User: The target is an IS4 family transposase from Paraburkholderia, possibly just one domain of it.

Target sequence: MFWLTMISRCAPQAPAEAAFTPTEIELLERIVPDLPLTAQAPPLLRNLIKVARLGGYLGRASDAPPGNTVVWRGMRRLTDIQLGYELALNRSG

Starting binder sequence: NEEEEEEKLALKVIIYVIKFMRKANRKGWSEKKAVKFIDEIIEALDMKNDEELEKAIEKYDKMLED

Backbone model:
């Protein structure tokens, strides 16, 4: 409940870069397609929803907002994905 | 005003928690431990208790330092 409500109310114009690294933003954009209902969300919220979806949040219109557990699971998965991405970039060194 | 101040605090907490999750994942924290911390921070923010919020942050920053 906190994430969607608080960001929408309190940080509606916050840039994704306030909380996410450029690499995290790039990876989320390439890995997690936008949902029609959230495609126009402000940048921070849009990226947070993508993190939640990596963690198992389905994002259906009838679903409750993402909770802390799915956001944590999404961040864990993103961290693992970024590690693999960076290792691939450094294949020769 | 009070609404603007509350909005600034909530944004800082959101940013802090996202950065915390990144650090805790690198340290290998369990889901249970991490979610408990996040719940504590959010509860302190909901109660508008700056002292509890600051104490919770200090507690978990120390645990991340190891």
């Amino acid at each position: 409940m906190f994430w969607l409500t608080m960001i929408s109310r309190c940080a509606p114009q916050a840039p994704a870069e306030a909380a996410f690294t450029p690499t995290e933003i790039e990876l989320l954009e390439r890995i997690v397609p936008d949902l029609p209902l959230t495609a126009q969300a402000p940048p921070l919220l849009r990226n947070l929803i993508k993190v939640a979806r990596l963690g198992g949040y389905l994002g259906r219109a009838s679903d409750a907002p993402p909770g802390n557990t799915v956001v944590w699971r999404g961040m864990r998965r993103l961290t693992d994905i970024q590690l693999g991405y960076e290792l691939a970039l450094n294949r020769s060194g | 005003n009070e609404e603007e101040e509350e909005e600034k605090l909530a944004l800082k907490v959101i940013i802090y928690v996202i950065k915390f999750m990144r650090k805790a994942n690198r340290k290998g924290w369990s889901e249970k431990k991490a979610v408990k911390f996040i719940d504590e921070i959010i509860e302190a923010l909901d109660m508008k208790n700056d002292e509890e919020l600051e104490k919770a942050i200090e507690k978990y920053d120390k645990m991340l330092e190891d």

Expert: All structures and outcomes here are model predictions, and none has been checked by experiment.

User: The first trial is V17M, in the binder's first helix. What happens?

Expert: Predicted affinity is about the same. The longer methionine rests against the target's Trp3 as valine does, and binder Ile38 picks up contact with the target's Trp72. The starting design stays the parent, the best so far, on which each swap is made.

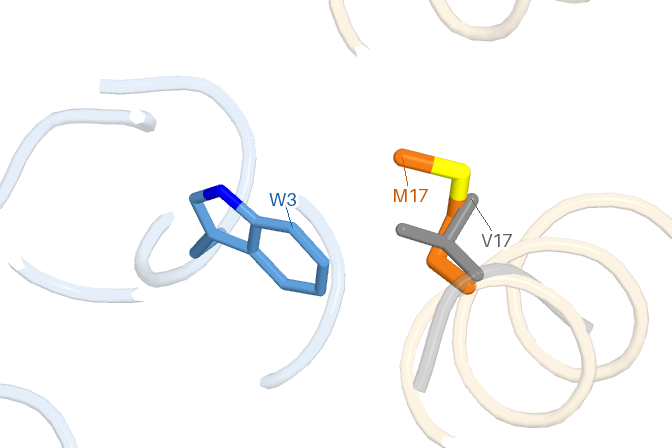
V17M beside the target's Trp3, with the old side chain gray, the new one orange and target residues blue. These views use one predicted model apiece and draw its polar contacts as dashes; the text counts only contacts that most of the models share.

User: What about A10L, in the same helix?

Expert: The calculation has no real preference. Alanine touches the target's Met6, while leucine also reaches Thr5 and Arg9. The extra bulk fits without clear benefit, so alanine stays.

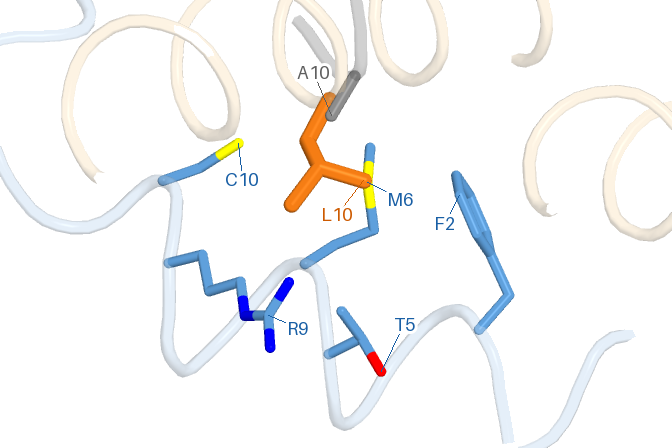
A10L with the target's Phe2, Thr5, Met6, Arg9 and Cys10.

User: And E7F?

Expert: Predicted binding holds level. Glu7, early in the first helix, only grazes the target's Arg9 and Cys10. Phenylalanine lies against both, but the fuller contact earns it no place in the parent.

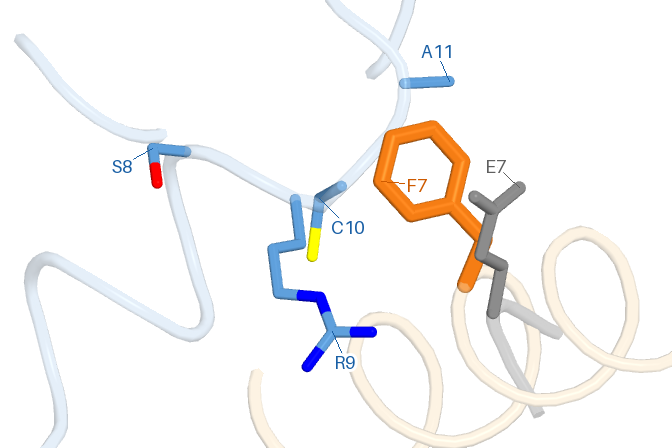
E7F with the target's Ser8, Arg9, Cys10 and Ala11.

User: What does W29L do in the loop between the first two helices?

Expert: It makes a comparable predicted binder and is not kept. Tryptophan only brushes the target's Trp72, so there may be little to lose. With leucine here, the binder's backbone forms a hydrogen bond to the target's Arg76.

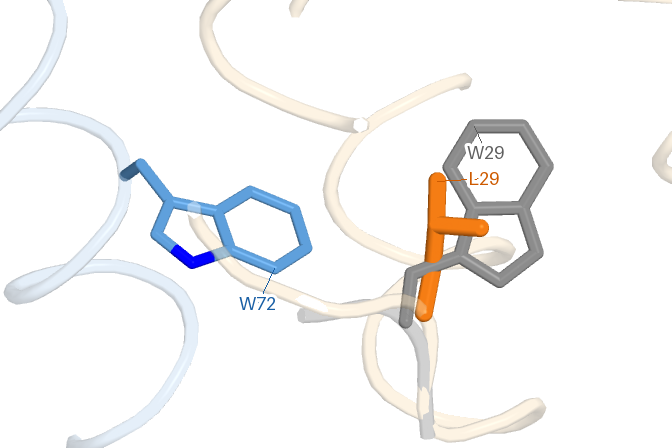
W29L near the target's Trp72.

User: How does A24V fare, late in the first helix?

Expert: Predicted affinity hardly moves, and the parent stands. Both side chains meet the target's Trp72. Binder Val13 and Ile38 gain contact with the target's Phe2 and Trp72 respectively, while binder Ile18 loses the target's Ala19.

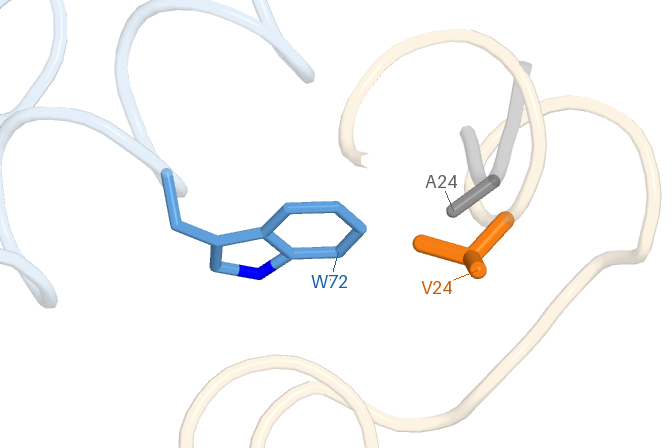
A24V beside the target's Trp72.

User: And N25L, next door?

Expert: It is neither favored nor disfavored, so asparagine stays. Asn25 touches the target's Trp72, Arg76 and Thr79 and hydrogen-bonds to Arg76. Leucine gives up that bond and Thr79 but reaches Met75, so nonpolar contact may offset the loss.

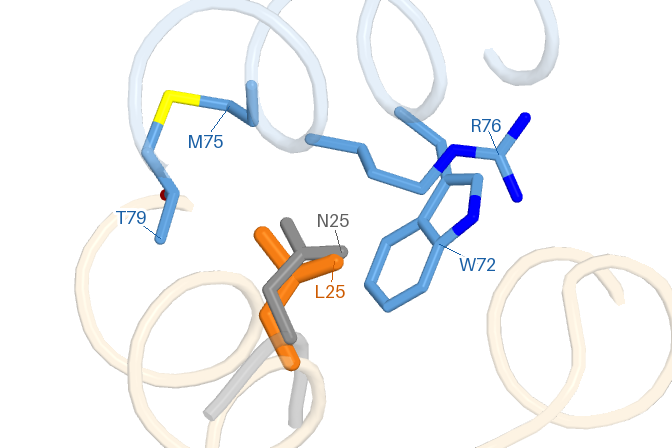
N25L with the target's Trp72, Met75, Arg76 and Thr79.

User: What happens with M21K in the first helix?

Expert: The design is predicted to bind more weakly. Met21 sits among the target's Trp3, Val71, Trp72 and Met75. Lysine keeps those neighbors and adds hydrogen bonds to the target's Asn68, including its backbone, while binder Asn25 loses the target's Thr79. The new bonds probably cannot repay the cost of placing a charge in such greasy surroundings. Methionine stays.

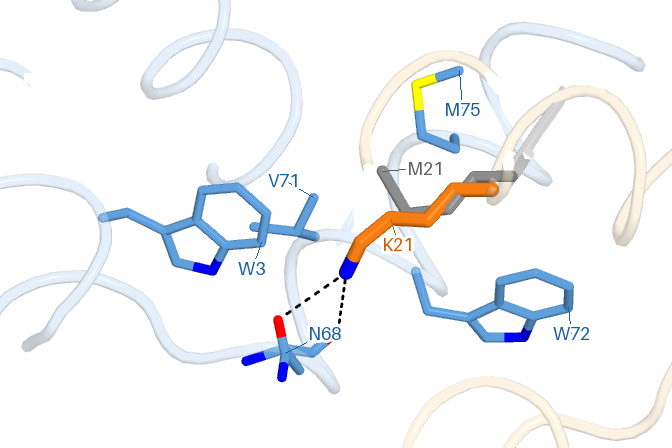
M21K with the target's Trp3, Asn68, Val71, Trp72 and Met75.

User: Back at position 7, what about E7A?

Expert: The prediction is essentially unchanged, as is the parent. Alanine touches the target's Cys10, where glutamate skims Arg9 and Cys10. With large, small and charged residues faring alike, this position seems permissive.

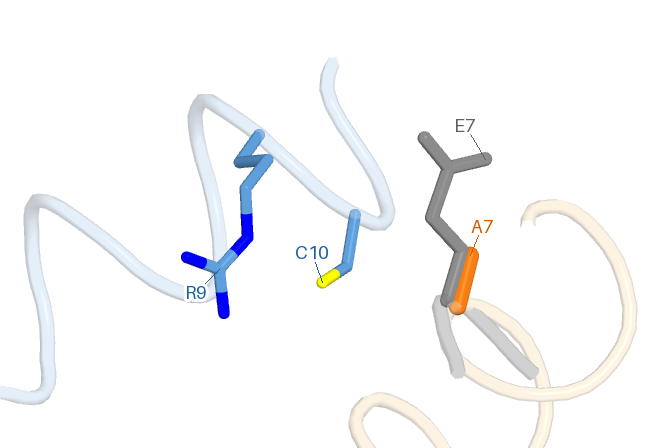
E7A near the target's Arg9 and Cys10.

User: What does E31A do in the second helix?

Expert: Predicted affinity is lower, and the swap is dropped. Glu31 lies against the target's Trp72 and Arg73 and forms a salt bridge with Arg73. Alanine loses the bridge and most of the Trp72 contact, and either loss could matter.

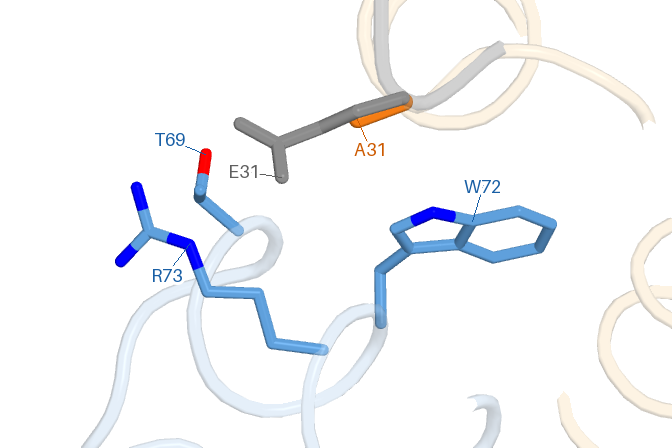
E31A with the target's Thr69, Trp72 and Arg73.

User: And E31Q?

Expert: This is a poorer predicted binder than the parent, which stands. Glutamine is about glutamate's size and keeps the contact with the target's Trp72, but it is neutral and loses Arg73. That points to the charge as the useful feature.

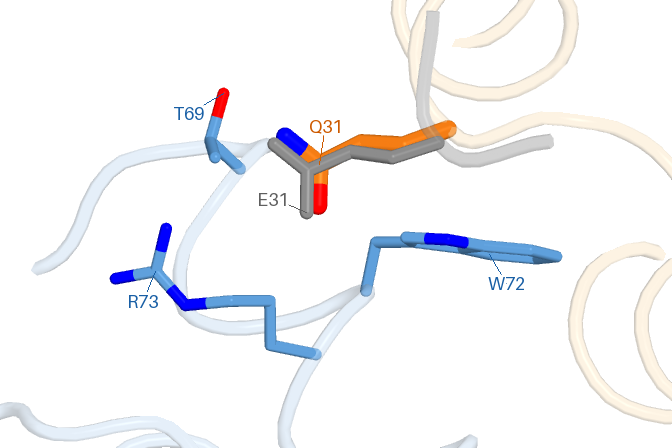
E31Q with the target's Thr69, Trp72 and Arg73.

User: What about E31D?

Expert: Predicted affinity matches the parent's. Aspartate forms salt bridges with the target's Arg73 and Arg76, and both touches and hydrogen-bonds to Trp72. Glutamate stays, but the series suggests that an acid of either length suits this positively charged patch.

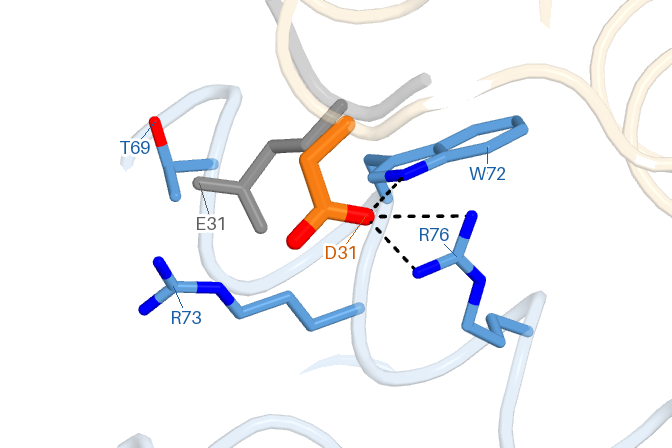
E31D with the target's Thr69, Trp72, Arg73 and Arg76.

User: Further along the second helix, how does D39S fare?

Expert: It is strongly disfavored by the calculation and is discarded. Asp39 hydrogen-bonds to the target's Asn68. With the shorter, uncharged serine, the binder cannot be placed reliably, so there are no new contacts to compare. Losing that bond may contribute, but this is uncertain.

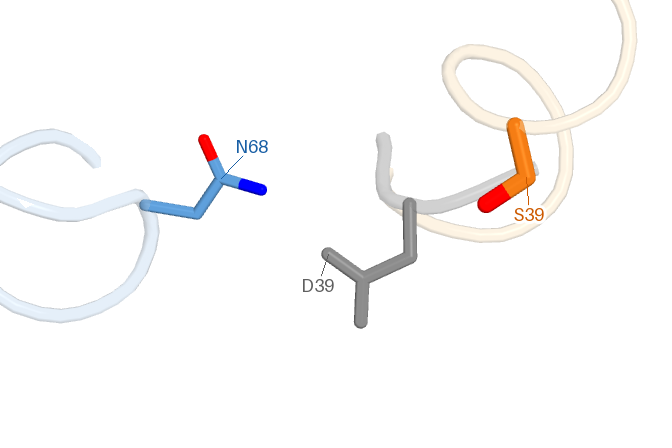
D39S with the target's Asn68.

User: And I42Q, in the same helix?

Expert: This design is predicted to bind more tightly and becomes the parent. Isoleucine touches the target's Phe2. Glutamine preserves that contact, and its amide adds a hydrogen bond to the target's Asn68. It seems to suit a spot where an aromatic ring and a polar partner are both within reach.

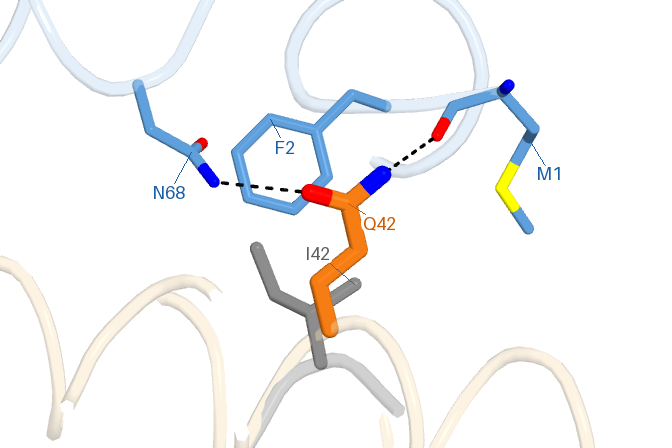
I42Q with the target's Met1, Phe2 and Asn68.

User: What does N25L do now that the parent carries Gln42?

Expert: Here predicted affinity is lower, so Asn25 stays. Leucine again trades the target's Thr79 for Met75, keeping Trp72 and Arg76. Binder Ile15 loses the target's Ala19, binder Ile18 gains Trp3, and the backbone of binder Trp29 loses a hydrogen bond to Arg76. Asn25 has no hydrogen bond of its own to Arg76 in this parent, and the contacts do not clearly explain why a previously neutral swap now costs something.

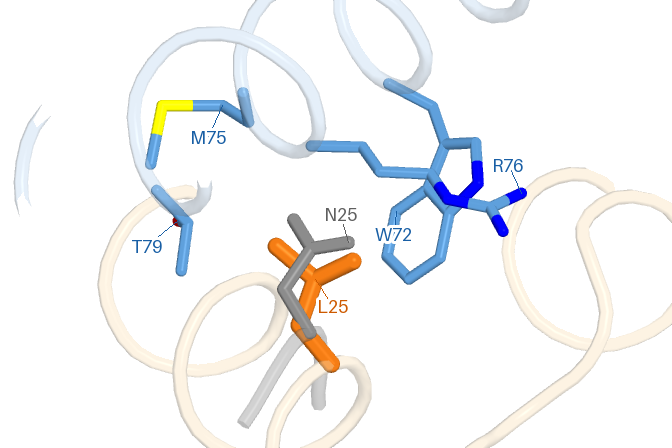
N25L with the target's Trp72, Met75, Arg76 and Thr79.

User: And E7A on this parent?

Expert: Predicted binding is about equal, and Glu7 is retained. Either residue touches the target's Cys10. The backbone bond from binder Trp29 to the target's Arg76 disappears here too, so its loss alone is unlikely to explain the previous trial.

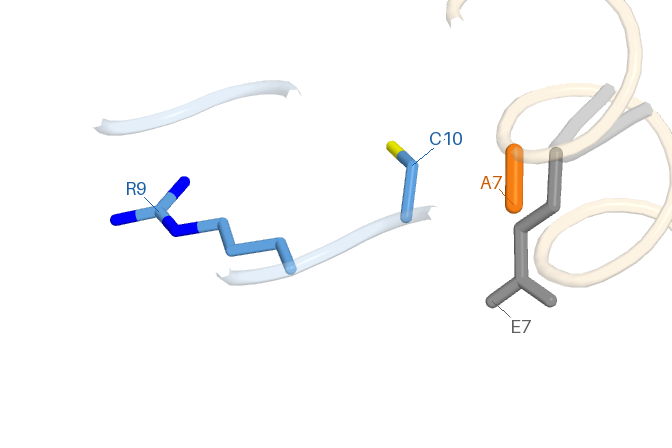
E7A beside the target's Arg9 and Cys10.

User: What happens with D39L?

Expert: The calculation disfavors it, and the parent is unchanged. Leucine cannot hydrogen-bond through its side chain and makes only glancing contact with the target's Asn68. Binder Gln42 loses its bond to Asn68 as well, which suggests that Asp39 helps organize this polar cluster.

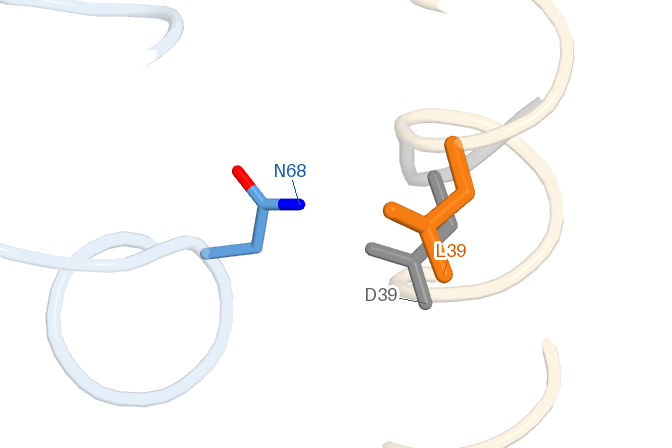
D39L near the target's Asn68.

User: How about A34G, in the second helix?

Expert: Predicted affinity is higher, and the swap joins the parent. Alanine's methyl group rests against the target's Trp72, which glycine scarcely reaches, but binder Ile38 gains contact with the target's Trp3 and Trp72. Glycine usually destabilizes a helix, yet here the freed space may let the surfaces settle closer. That is tentative, since Ile38 also reaches Trp72 in several neutral trials.

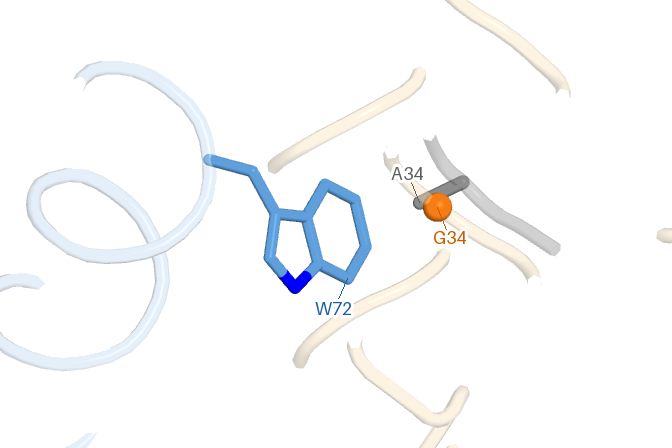
A34G beside the target's Trp72.

User: Which design is best overall?

Expert: The one carrying A34G+I42Q. It is a far better predicted binder than the start, and its interface is modelled with confidence.

Final sequence: NEEEEEEKLALKVIIYVIKFMRKANRKGWSEKKGVKFIDEIQEALDMKNDEELEKAIEKYDKMLED

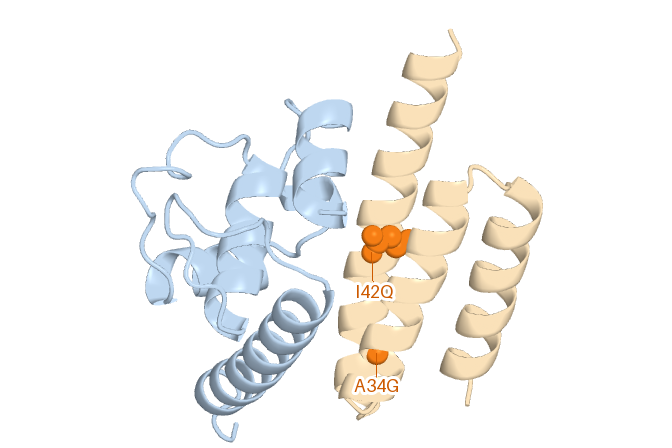
The final complex, with the target pale blue, the binder pale orange and the changed positions, Gly34 and Gln42, as orange spheres.

User: What does this target want from a binder?

Expert: The predictions favor a nonpolar center with well-matched polar groups around it. Binder Met21 and Ile38 both contact the target's Trp3 and Trp72, while binder Ile14, Ile15, Val17 and Ile18 cover the target's Trp3, Met6, Ile7, Ala18, Ala19 and Phe20. Binder Arg22 forms a salt bridge with the target's Glu24. Of these positions, only 17 and 21 are varied: valine or methionine serves at 17, and methionine is preferred to lysine at 21.

The calculation also favors an acid at binder position 31, facing the target's Arg73, and Asp39 and Gln42 as hydrogen-bond partners for the target's Asn68. Beside the target's Trp72, it prefers glycine to alanine at position 34, and asparagine is the safer choice at 25.

Extra bulk at binder positions 7, 10 and 24 brings no clear predicted gain. The changes to avoid, by these predictions, are a charge at 21, a neutral residue at 31, and leucine or especially serine at 39.